Designing a nanobody against a NUMOD4 domain-containing protein

The chemical problem at this site is its mixed character. The target, a NUMOD4 domain-containing protein from Saprospirales, presents a surface made largely of loops, with aromatic rings scattered among acidic, basic and neutral polar groups. A binder has to cover the rings without burying a charge that has no partner. Everything said here about binding, structures and outcomes alike, comes from computation and not from experiment.

Target sequence: METNTTKSFWNECWAKVTTRVPTKQKDYYFSDYGRVKSIDKVTEKEQFLKGSKTIQGFMLLNLRLEGDSTQGSYIHKLVAEEFCKKENDAQKFVVHIDQDNLNNHYQNLKWMTQREMTDFQIKNGVYDPKNRKPSPLNKMNPTRVLSLKKRLKEGKTKKQILAKNFKITMAQLRKIEKGIDWGYITLEDDDNKNSSS

Starting nanobody (VHH) sequence: DVQLQESGGGSVQAGGSLTLSCTASGLEVYRLEMGWYRQAPGKERELIATIFANGIAKYKDSVQGRFIITRDNTGDNTKSTVTLQMNRLKPEDTAVYYCNTFDYLEGKNTWGQGTRVTVSS

Predicted starting complex, target first:
């Protein structure tokens, strides 16, 4: 999942990246949704960042430090360290539950022991691409919710077809439409009443 | 499956305080986002406070500074208790309050049965 450029979702929580020495020009932040951004220390200009994909398929955030050095931080580790609780201290590895290394939402991340991780990989067929289990079918995220709400407002496509295209049930679609689920993901055209924040 | 049990609520005069409690039970509930919604008569249900597994809380502007959400789940990873302390209550806070958990991977909310709060002038 690519990070979208929406400023902030109402229930999105941000934390500052800790560095060994101060950063050079910007402060860096990560969220429980797995998004990353920088804020310029002088101008206070906010910029959402995509990060870099490693060979193993993880997302890496590169930070510029004083002294012209850099610090690379795995986004999934940042998120898990801040937003995910370990069950015990032996759990030292962070695993993507849906097996999508780009999905760094904290509920998709779990601390595991080596044994738990190995058991998870065997159960889900990770080392056989032809038999790899697909990610959970319900892949709603803020960007897809915005797209769905936009399509619902336009009224040009039957709701049953939209539910099929977004791989959700009609019950799920109606909850999103009524704001029961994902209620703070709003269309800009309709958010004048909510724009004060 | 997550099971929610709410308690608290009732009637109070404006300026008073009430505390709501919600215990979530289930496998790995400590990882879930929990929160409180409310529904005033004739209005849509609105999210008013959210608390994350690590204890960080967020509030709607209308309750910021008056309501305090806390999460207490020391020990058992299969239970999580969230408390909503409501201070300086106003008549417009009159509503049914619902405890909620949200599972992002399944896209699923679980709701409590609702707890009535009435604030009289």
């Amino acid at each position: 999942m690519e990070t979208n450029t929406t400023k902030s979702f109402w229930n999105e929580c941000w934390a500052k990246v800790t560095t060994r020495v101060p950063t050079k020009q910007k402060d860096y932040y990560f969220s429980d949704y797995g998004r990353v951004k920088s804020i310029d220390k002088v101008t206070e200009k906010e910029q959402f960042l995509k990060g870099s994909k490693t060979i193993q398929g993880f997302m890496l955030l590169n930070l510029r430090l004083e002294g012209d050095s850099t610090q690379g931080s795995y986004i999934h580790k940042l998120v898990a360290e801040e937003f995910c609780k370990k069950e015990n201290d032996a759990q030292k590895f962070v695993v993507h539950i849906d097996q999508d290394n780009l999905n760094n939402h904290y509920q998709n991340l779990k601390w595991m022991t080596q044994r738990e991780m190995t058991d998870f990989q065997i159960k889900n067929g990770v080392y056989d691409p032809k038999n790899r289990k697909p990610s959970p079918l319900n892949k709603m995220n803020p960007t897809r919710v915005l797209s769905l709400k936009k399509r619902l407002k336009e009224g040009k496509t039957k709701k049953q077809i939209l539910a099929k295209n977004f791989k959700i049930t009609m019950a799920q679609l109606r909850k999103i439409e009524k704001g029961i689920d994902w209620g703070y993901i709003t269309l800009e055209d309709d958010d004048n009443k909510n724009s004060s924040s | 499956d997550v099971q929610l049990q709410e308690s608290g609520g009732g009637s109070v005069q404006a300026g008073g305080s009430l505390t709501l409690s919600c215990t979530a039970s289930g496998l790995e509930v400590y990882r879930l986002e929990m929160g409180w919604y409310r529904q005033a008569p004739g209005k849509e249900r609105e999210l008013i406070a959210t608390i994350f597994a690590n204890g960080i809380a967020k509030y709607k502007d209308s309750v910021q500074g008056r309501f305090i959400i806390t999460r207490d789940n020391t020990g058992d990873n299969t239970k999580s208790t969230v408390t909503l302390q409501m201070n300086r209550l106003k008549p417009e806070d009159t509503a049914v309050y619902y405890c909620n958990t949200f599972d992002y991977l399944e896209g699923k909310n679980t709701w409590g049965q609702g707890t009535r709060v009435t604030v009289s002038s």

Residues are numbered sequentially along each chain, with no antibody numbering scheme. All mutations are in the binder, and each variant is made from and compared with the best design so far, called the parent. The first parent is the starting nanobody, which cannot be placed on the target with confidence.

Variant 1. Ile56Arg in CDR2, together with Glu106Leu in CDR3, gives a better predicted binder. The nanobody now settles into a defined position. Its Arg56 lies against the target's Cys13 and forms a salt bridge with the target's Glu82, while its Leu106 rests on the target's Arg132. Arginine offers a charge that isoleucine lacks, and removing the glutamate lets a nonpolar side chain sit against Arg132. Either could help, and their shares cannot be separated. Both mutations are carried forward.

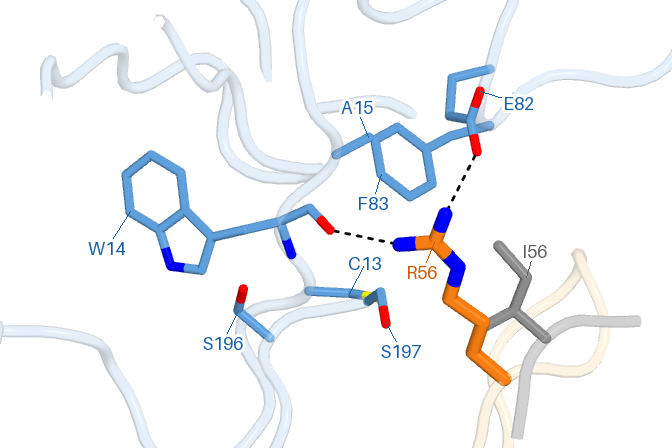
Ile56Arg near the target's Cys13, Trp14 and Glu82, with the old side chain in gray, the new one in orange and target residues in blue. Here and below, any dashes link polar atoms that lie close in one sampled model; the discussion ignores those that don't recur across predictions.

Variant 2. With Arg31Thr and Glu33Asp, both in CDR1, predicted binding is reduced. In the parent, the binder's Arg31 hydrogen bonds to the backbone of the target's Gln107 and Leu109, despite lying near the positive charges of the target's Lys110 and Arg132. The binder's Glu33 hydrogen bonds to the target's Asn11. Both replacements are shorter and may fall short of these partners, but the variant has no reliable placement in which to check. Neither is kept.

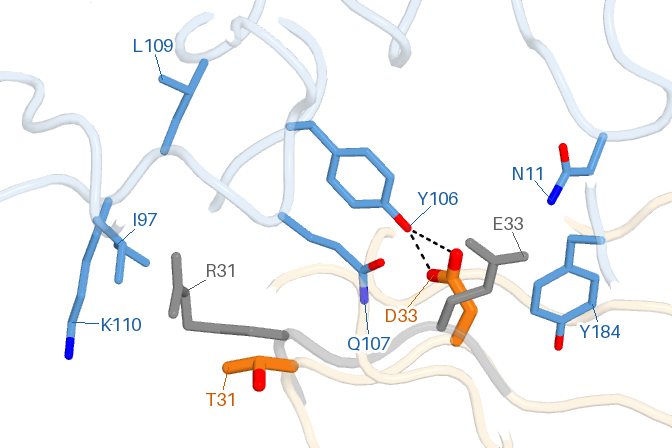
Arg31Thr and Glu33Asp, shown with the target's Asn11, Gln107, Leu109 and Lys110.

Variant 3. The CDR3 pair Phe102Leu and Tyr104Thr ranks far lower. The parent's Phe102 sits against the target's Trp182 and Tyr184, and its Tyr104 fits among the target's His105, Gln107, Pro142 and Trp182. Both also make backbone hydrogen bonds to that Gln107. Leucine and threonine have the same backbone groups but no broad, flat faces, and the predicted complex becomes uncertain. Lost ring contact is a likely cause, though it cannot be assigned to one position. The parent stays.

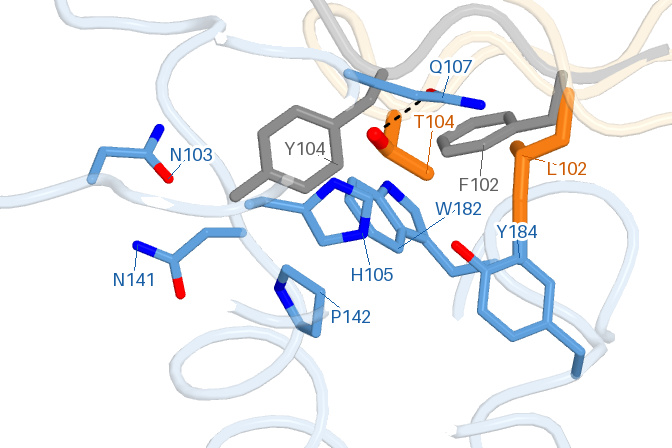
Phe102Leu and Tyr104Thr beside the target's His105, Gln107, Pro142, Trp182 and Tyr184.

Variant 4. Tyr104Arg alone makes a much poorer predicted binder. The tyrosine's fit against the target's His105, Gln107, Pro142 and Trp182 gives way to a model with no dependable binding position. Arginine can stack on aromatic rings in principle, but it is long, flexible and costly to strip of water, which may suit this niche badly. Position 104 matters in its own right, and the tyrosine is retained.

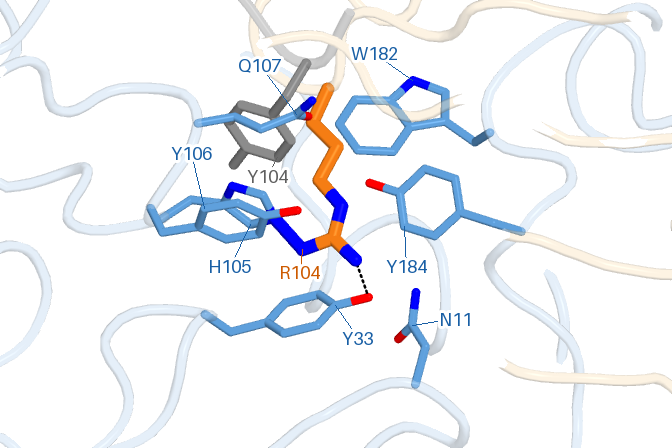
Tyr104Arg with the target's His105, Gln107, Trp182 and Tyr184.

Variant 5. Combining Phe102Tyr with Tyr104His is predicted to bind far worse. Both positions remain aromatic, yet the arrangement around the target's Gln107, Trp182 and Tyr184 is no longer predicted with confidence. The added hydroxyl at binder position 102 may have no room, or the smaller, more polar histidine may fill the neighboring niche poorly. Having rings at both positions is evidently not enough, and the pair is dropped.

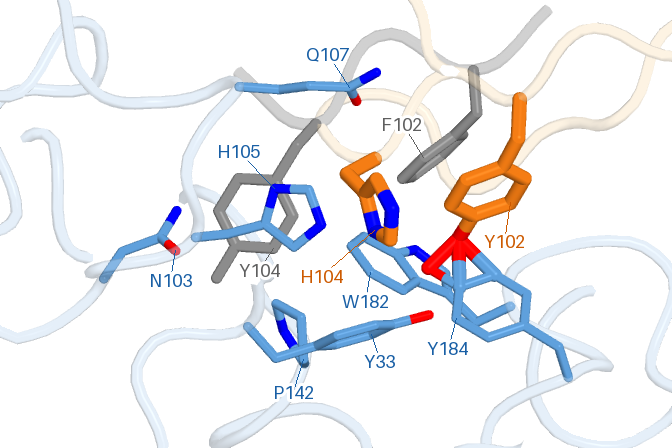
Phe102Tyr and Tyr104His among the target's His105, Gln107, Trp182 and Tyr184.

Variant 6. Glu33Pro in CDR1 plus Arg56Ser in CDR2 ranks lower. The binder's Pro33 cannot make the glutamate's hydrogen bond to the target's Asn11, and only grazes the target's Tyr106 and Gln107. Its Ser56 gives up the salt bridge to the target's Glu82 and hardly reaches Cys13. Elsewhere, the binder's Glu28 loses a hydrogen bond to the target's Tyr127, and its Asp103 and Leu106 let go of the target's Arg132. The whole interface seems to loosen, and neither mutation goes forward.

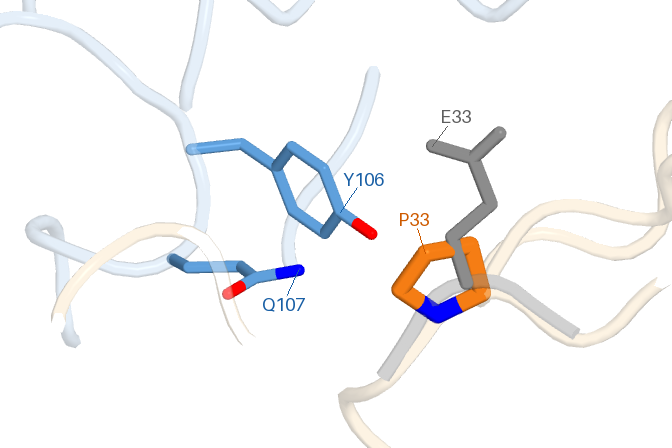
Glu33Pro near the target's Tyr106 and Gln107, with the old binder superimposed on the new pose.

Variant 7. Predicted binding is greatly reduced by Phe102Trp with Tyr104Arg. The parent's contacts around the target's Gln107 and Trp182 are again replaced by an uncertain placement. Since Tyr104Arg does similar harm alone, this says little about tryptophan at binder position 102, except that the larger ring does not rescue the arginine. The parent is unchanged.

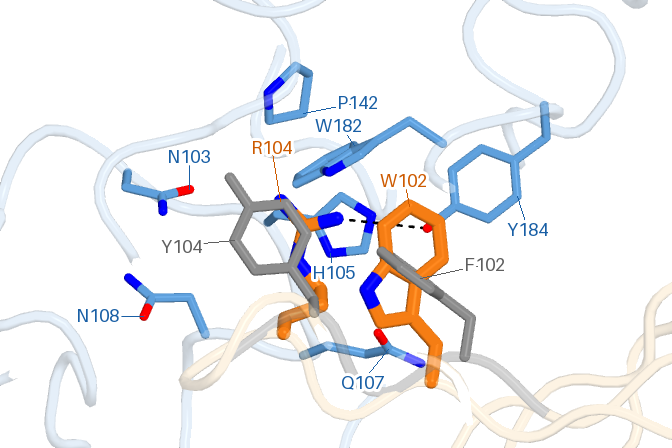
Phe102Trp and Tyr104Arg next to the target's His105, Gln107, Trp182 and Tyr184.

Variant 8. Tyr104Phe and Leu106Ser, both in CDR3, yield a poorer predicted binder. The binder's Phe104 preserves much of the tyrosine's role, including the backbone hydrogen bond to the target's Gln107, though it exchanges the target's Pro142 for Tyr184. The binder's Ser106 makes no lasting contact where leucine leaned on the target's Arg132. Also gone are the binder's Asp103 salt bridge to that arginine and the hydrogen bonds from its Glu28 and Glu33 to the target's Tyr127 and Asn11. The missing hydroxyl, the missing leucine or both could be responsible, and the pair is discarded.

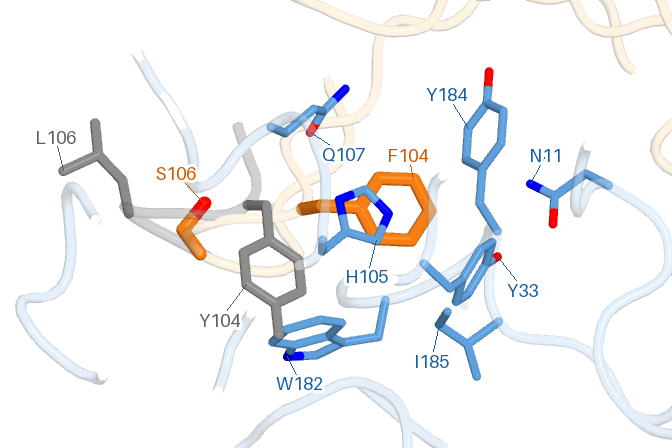
Tyr104Phe and Leu106Ser, with the target's His105, Gln107, Trp182 and Tyr184 drawn.

Variant 9. Tyr30Lys in CDR1 is predicted to bind worse. The parent's Tyr30 lies along the target's Lys85 and Glu87 and hydrogen bonds to the glutamate. A lysine might seem a natural partner for Glu87, but it would also bring a positive charge close to Lys85 and remove the ring's flat surface. The variant has no well-defined position on the target, so these reasons are inferred. Tyr30 stays.

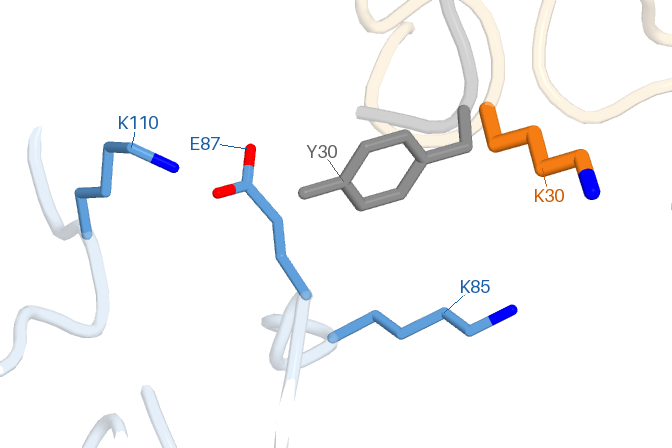
Tyr30Lys near the target's Lys85 and Glu87, with the variant superimposed on the earlier design's pose.

Variant 10. Leu27Phe, also in CDR1, improves predicted binding. Leucine touches the target's Pro129 and Lys130, whereas phenylalanine spreads across the target's Tyr127, Asp128 and Pro129. Aromatic rings sit well against proline and tyrosine, so the gain probably comes from a better nonpolar fit to this loop. This variant becomes the parent.

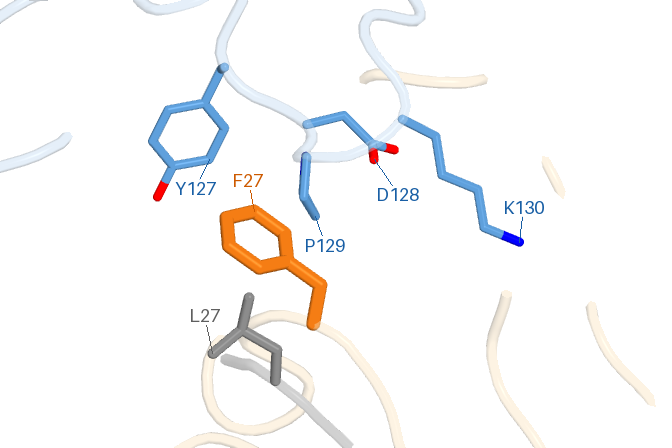
Leu27Phe against the target's Tyr127, Asp128, Pro129 and Lys130.

Variant 11. The CDR2 mutations Asn54Asp and Tyr59Gly rank far lower. In the parent, the binder's Asn54 only brushes the target's Glu82 and Phe83, and its Tyr59 just reaches the target's Trp10. Such light contacts do not explain why the variant can no longer be placed reliably. Aspartate may be repelled by Glu82, and glycine may destabilize the nanobody's own strand, but neither is tested alone. Both are rejected.

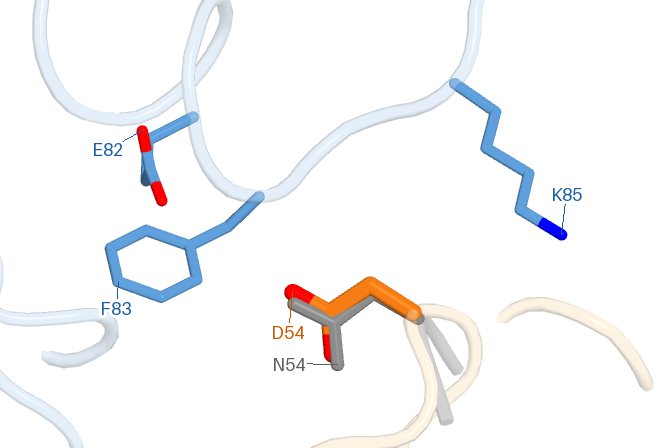
Asn54Asp near the target's Glu82, Phe83 and Lys85, with the variant overlaid on the earlier design's pose.

Variant 12. Phe27Thr makes a much poorer predicted binder. Threonine keeps no steady hold on the target's Tyr127 to Pro129 stretch, and the binder's neighboring Glu28 comes away from Tyr127 too. New contacts, from the binder's Lys58 to the target's Asn11 and from its Tyr104 to the target's Asn103, do not compensate. Taken with the leucine result, this suggests that position 27 needs a large hydrophobic side chain to reach the loop. Phe27 is retained.

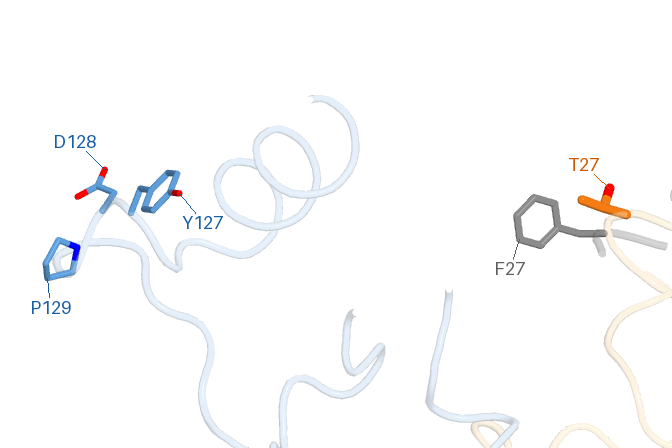
Phe27Thr opposite the target's Tyr127, Asp128 and Pro129.

Variant 13. With Lys58Ala in CDR2, predicted binding is sharply reduced. The parent's lysine lies against the target's Trp10 and forms a salt bridge with the target's Glu188. Alanine still touches Trp10 and adds Asn11, but cannot pair with the glutamate. The binder's Tyr104 and Asn109 gain hydrogen bonds to the target's Asn103 and the backbone of its Ile180, without making up the difference. In this parent the lost salt bridge is the likeliest cause, and the lysine stays.

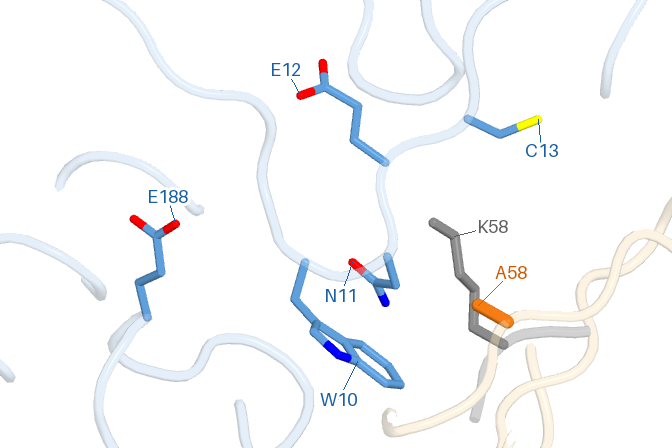
Lys58Ala with the target's Trp10, Asn11 and Glu188.

Variant 14. Phe52Lys in CDR2 and Asn109Gln in CDR3 together give a far better predicted binder. Phe52 simply rests on the target's Asn11 and Cys13. Lys52 keeps the Cys13 contact, extends to the target's Tyr106, hydrogen bonds to the backbone of Asn11 and forms a salt bridge with the target's Asp32. The binder's Asn109 only skims the target's Ile180 to Trp182, while Gln109, one methylene longer, hydrogen bonds to the backbone of Trp182 and Gly183 and lies against Asp181 and Tyr184. Beyond the mutated sites, the binder's Asn100 gains a backbone hydrogen bond to the target's Tyr184, its Lys58 moves from the target's Trp10 to Asn11 and Cys13, and its Arg31 loses the bond to the target's Leu109. Both mutations plausibly contribute by reaching polar partners, and they enter the parent together.

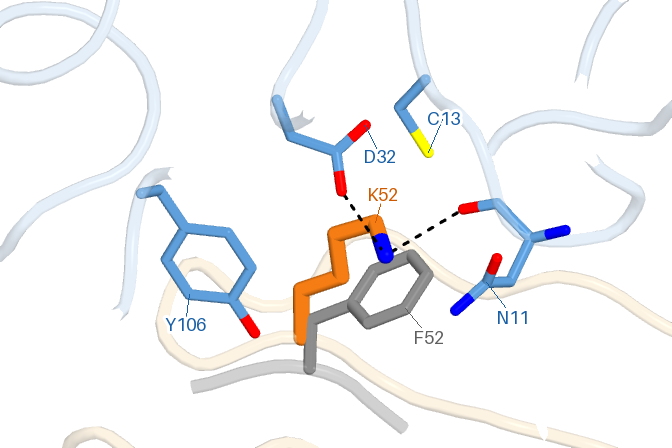
Phe52Lys among the target's Asn11, Cys13, Asp32 and Tyr106.

Variant 15. Lys58Ser leaves predicted binding essentially unchanged. In this parent the lysine touches the target's Asn11 and Cys13 and hydrogen bonds to the backbone of Glu12, while serine sits against the target's Trp10 and Asn11. Other contacts trade off: the binder's Tyr104, for example, leaves the target's Pro142 but gains hydrogen bonds to the target's Asn11 and Tyr33. The contrast with Lys58Ala may arise because the lysine no longer pairs with the target's Glu188, although serine and alanine are never compared in the same parent. With nothing gained, Lys58 remains.

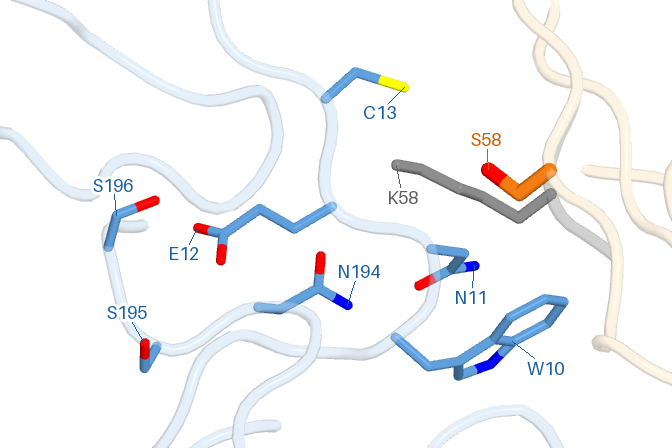
Lys58Ser beside the target's Trp10, Asn11, Glu12 and Cys13.

Variant 16. Lys58Ser combined with Asp103Glu in CDR3 ranks about level with the parent. The serine again sits by the target's Trp10 and Asn11. The binder's Asp103 makes only glancing contact with the target's Gln107, and the longer glutamate adds an equally faint touch on the target's Arg132, with no salt bridge. The binder's Tyr104 again trades nonpolar contact for hydrogen bonds, this time leaving the target's Trp182 as well. Either acid seems acceptable at this peripheral position, and the parent is kept.

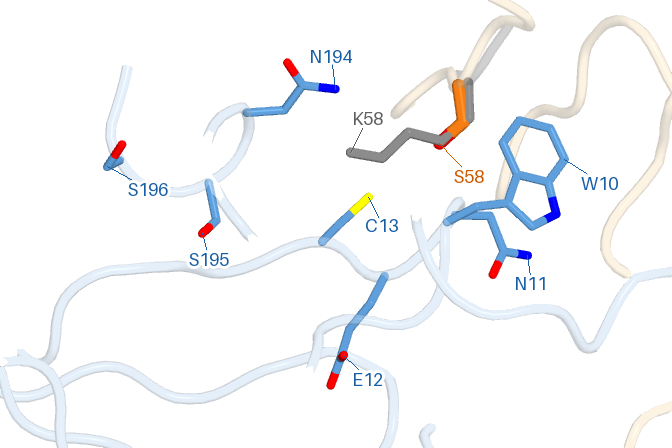
Lys58Ser, from the variant that also carries Asp103Glu, near the target's Trp10, Asn11 and Cys13.

Variant 17. Tyr104Asp is predicted to bind worse. The aspartate does find partners, hydrogen bonding to the target's His105 and Tyr184 and keeping contact with Gln107 and Pro142, but it loses Trp182. Meanwhile the binder's Glu33, Gly35 and Leu47 all lose their contacts with the target's Tyr184. The new hydrogen bonds may come at the expense of that tyrosine's fit against the nanobody, and a carboxylate is costly to bury. The mutation is not kept.

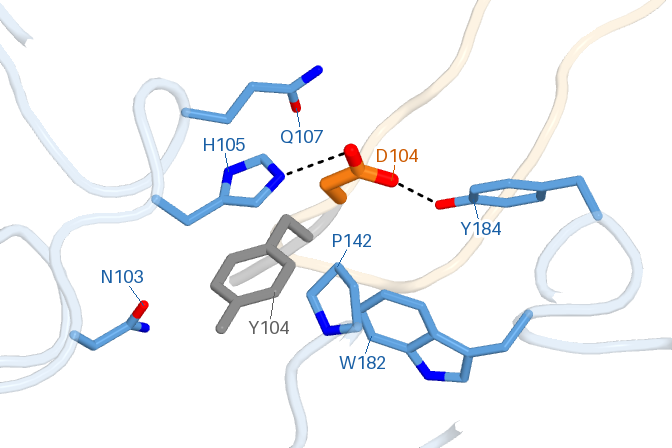
Tyr104Asp with the target's His105, Gln107, Pro142, Trp182 and Tyr184.

The best design overall is variant 14, which carries Leu27Phe, Phe52Lys, Ile56Arg, Glu106Leu and Asn109Gln. It ranks far higher than the starting nanobody, and its interface is predicted with confidence.

Final sequence: DVQLQESGGGSVQAGGSLTLSCTASGFEVYRLEMGWYRQAPGKERELIATIKANGRAKYKDSVQGRFIITRDNTGDNTKSTVTLQMNRLKPEDTAVYYCNTFDYLLGKQTWGQGTRVTVSS

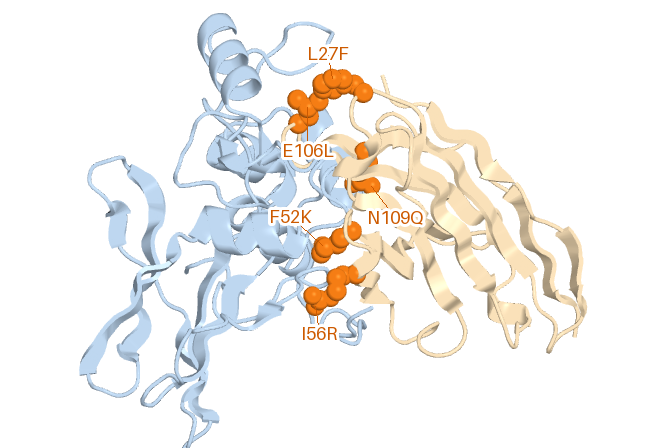
The whole final complex, with the target in pale blue, the binder in pale orange and the side chains that differ from the start as orange spheres.

So what does this target want from a binder? The predictions favor aromatic rings on its ring-rich patches: the binder's Phe102 and Tyr104 around the target's His105, Gln107, Trp182 and Tyr184, Phe27 on the target's Tyr127 and Pro129, and Tyr30 along the target's Lys85 and Glu87. Single mutations support positions 27, 30 and 104, while Phe102 is only ever changed in a pair. They also favor long polar side chains with a partner in reach: the binder's Lys52 for the target's Asp32, Arg56 for Glu82, and Gln109 for the backbone of Trp182 and Gly183. These too arrive in pairs, as does the binder's Leu106, which has no clear contact in the final model.

The predictions argue against a charge in place of the binder's Tyr30 or Tyr104, a small polar residue at 27, shortening Arg31 and Glu33 together, and disturbing the binder residues that surround the target's Tyr184. Binder positions 58 and 103 look tolerant in the final design, but shortening Lys58 is best avoided in any parent where it pairs with the target's Glu188.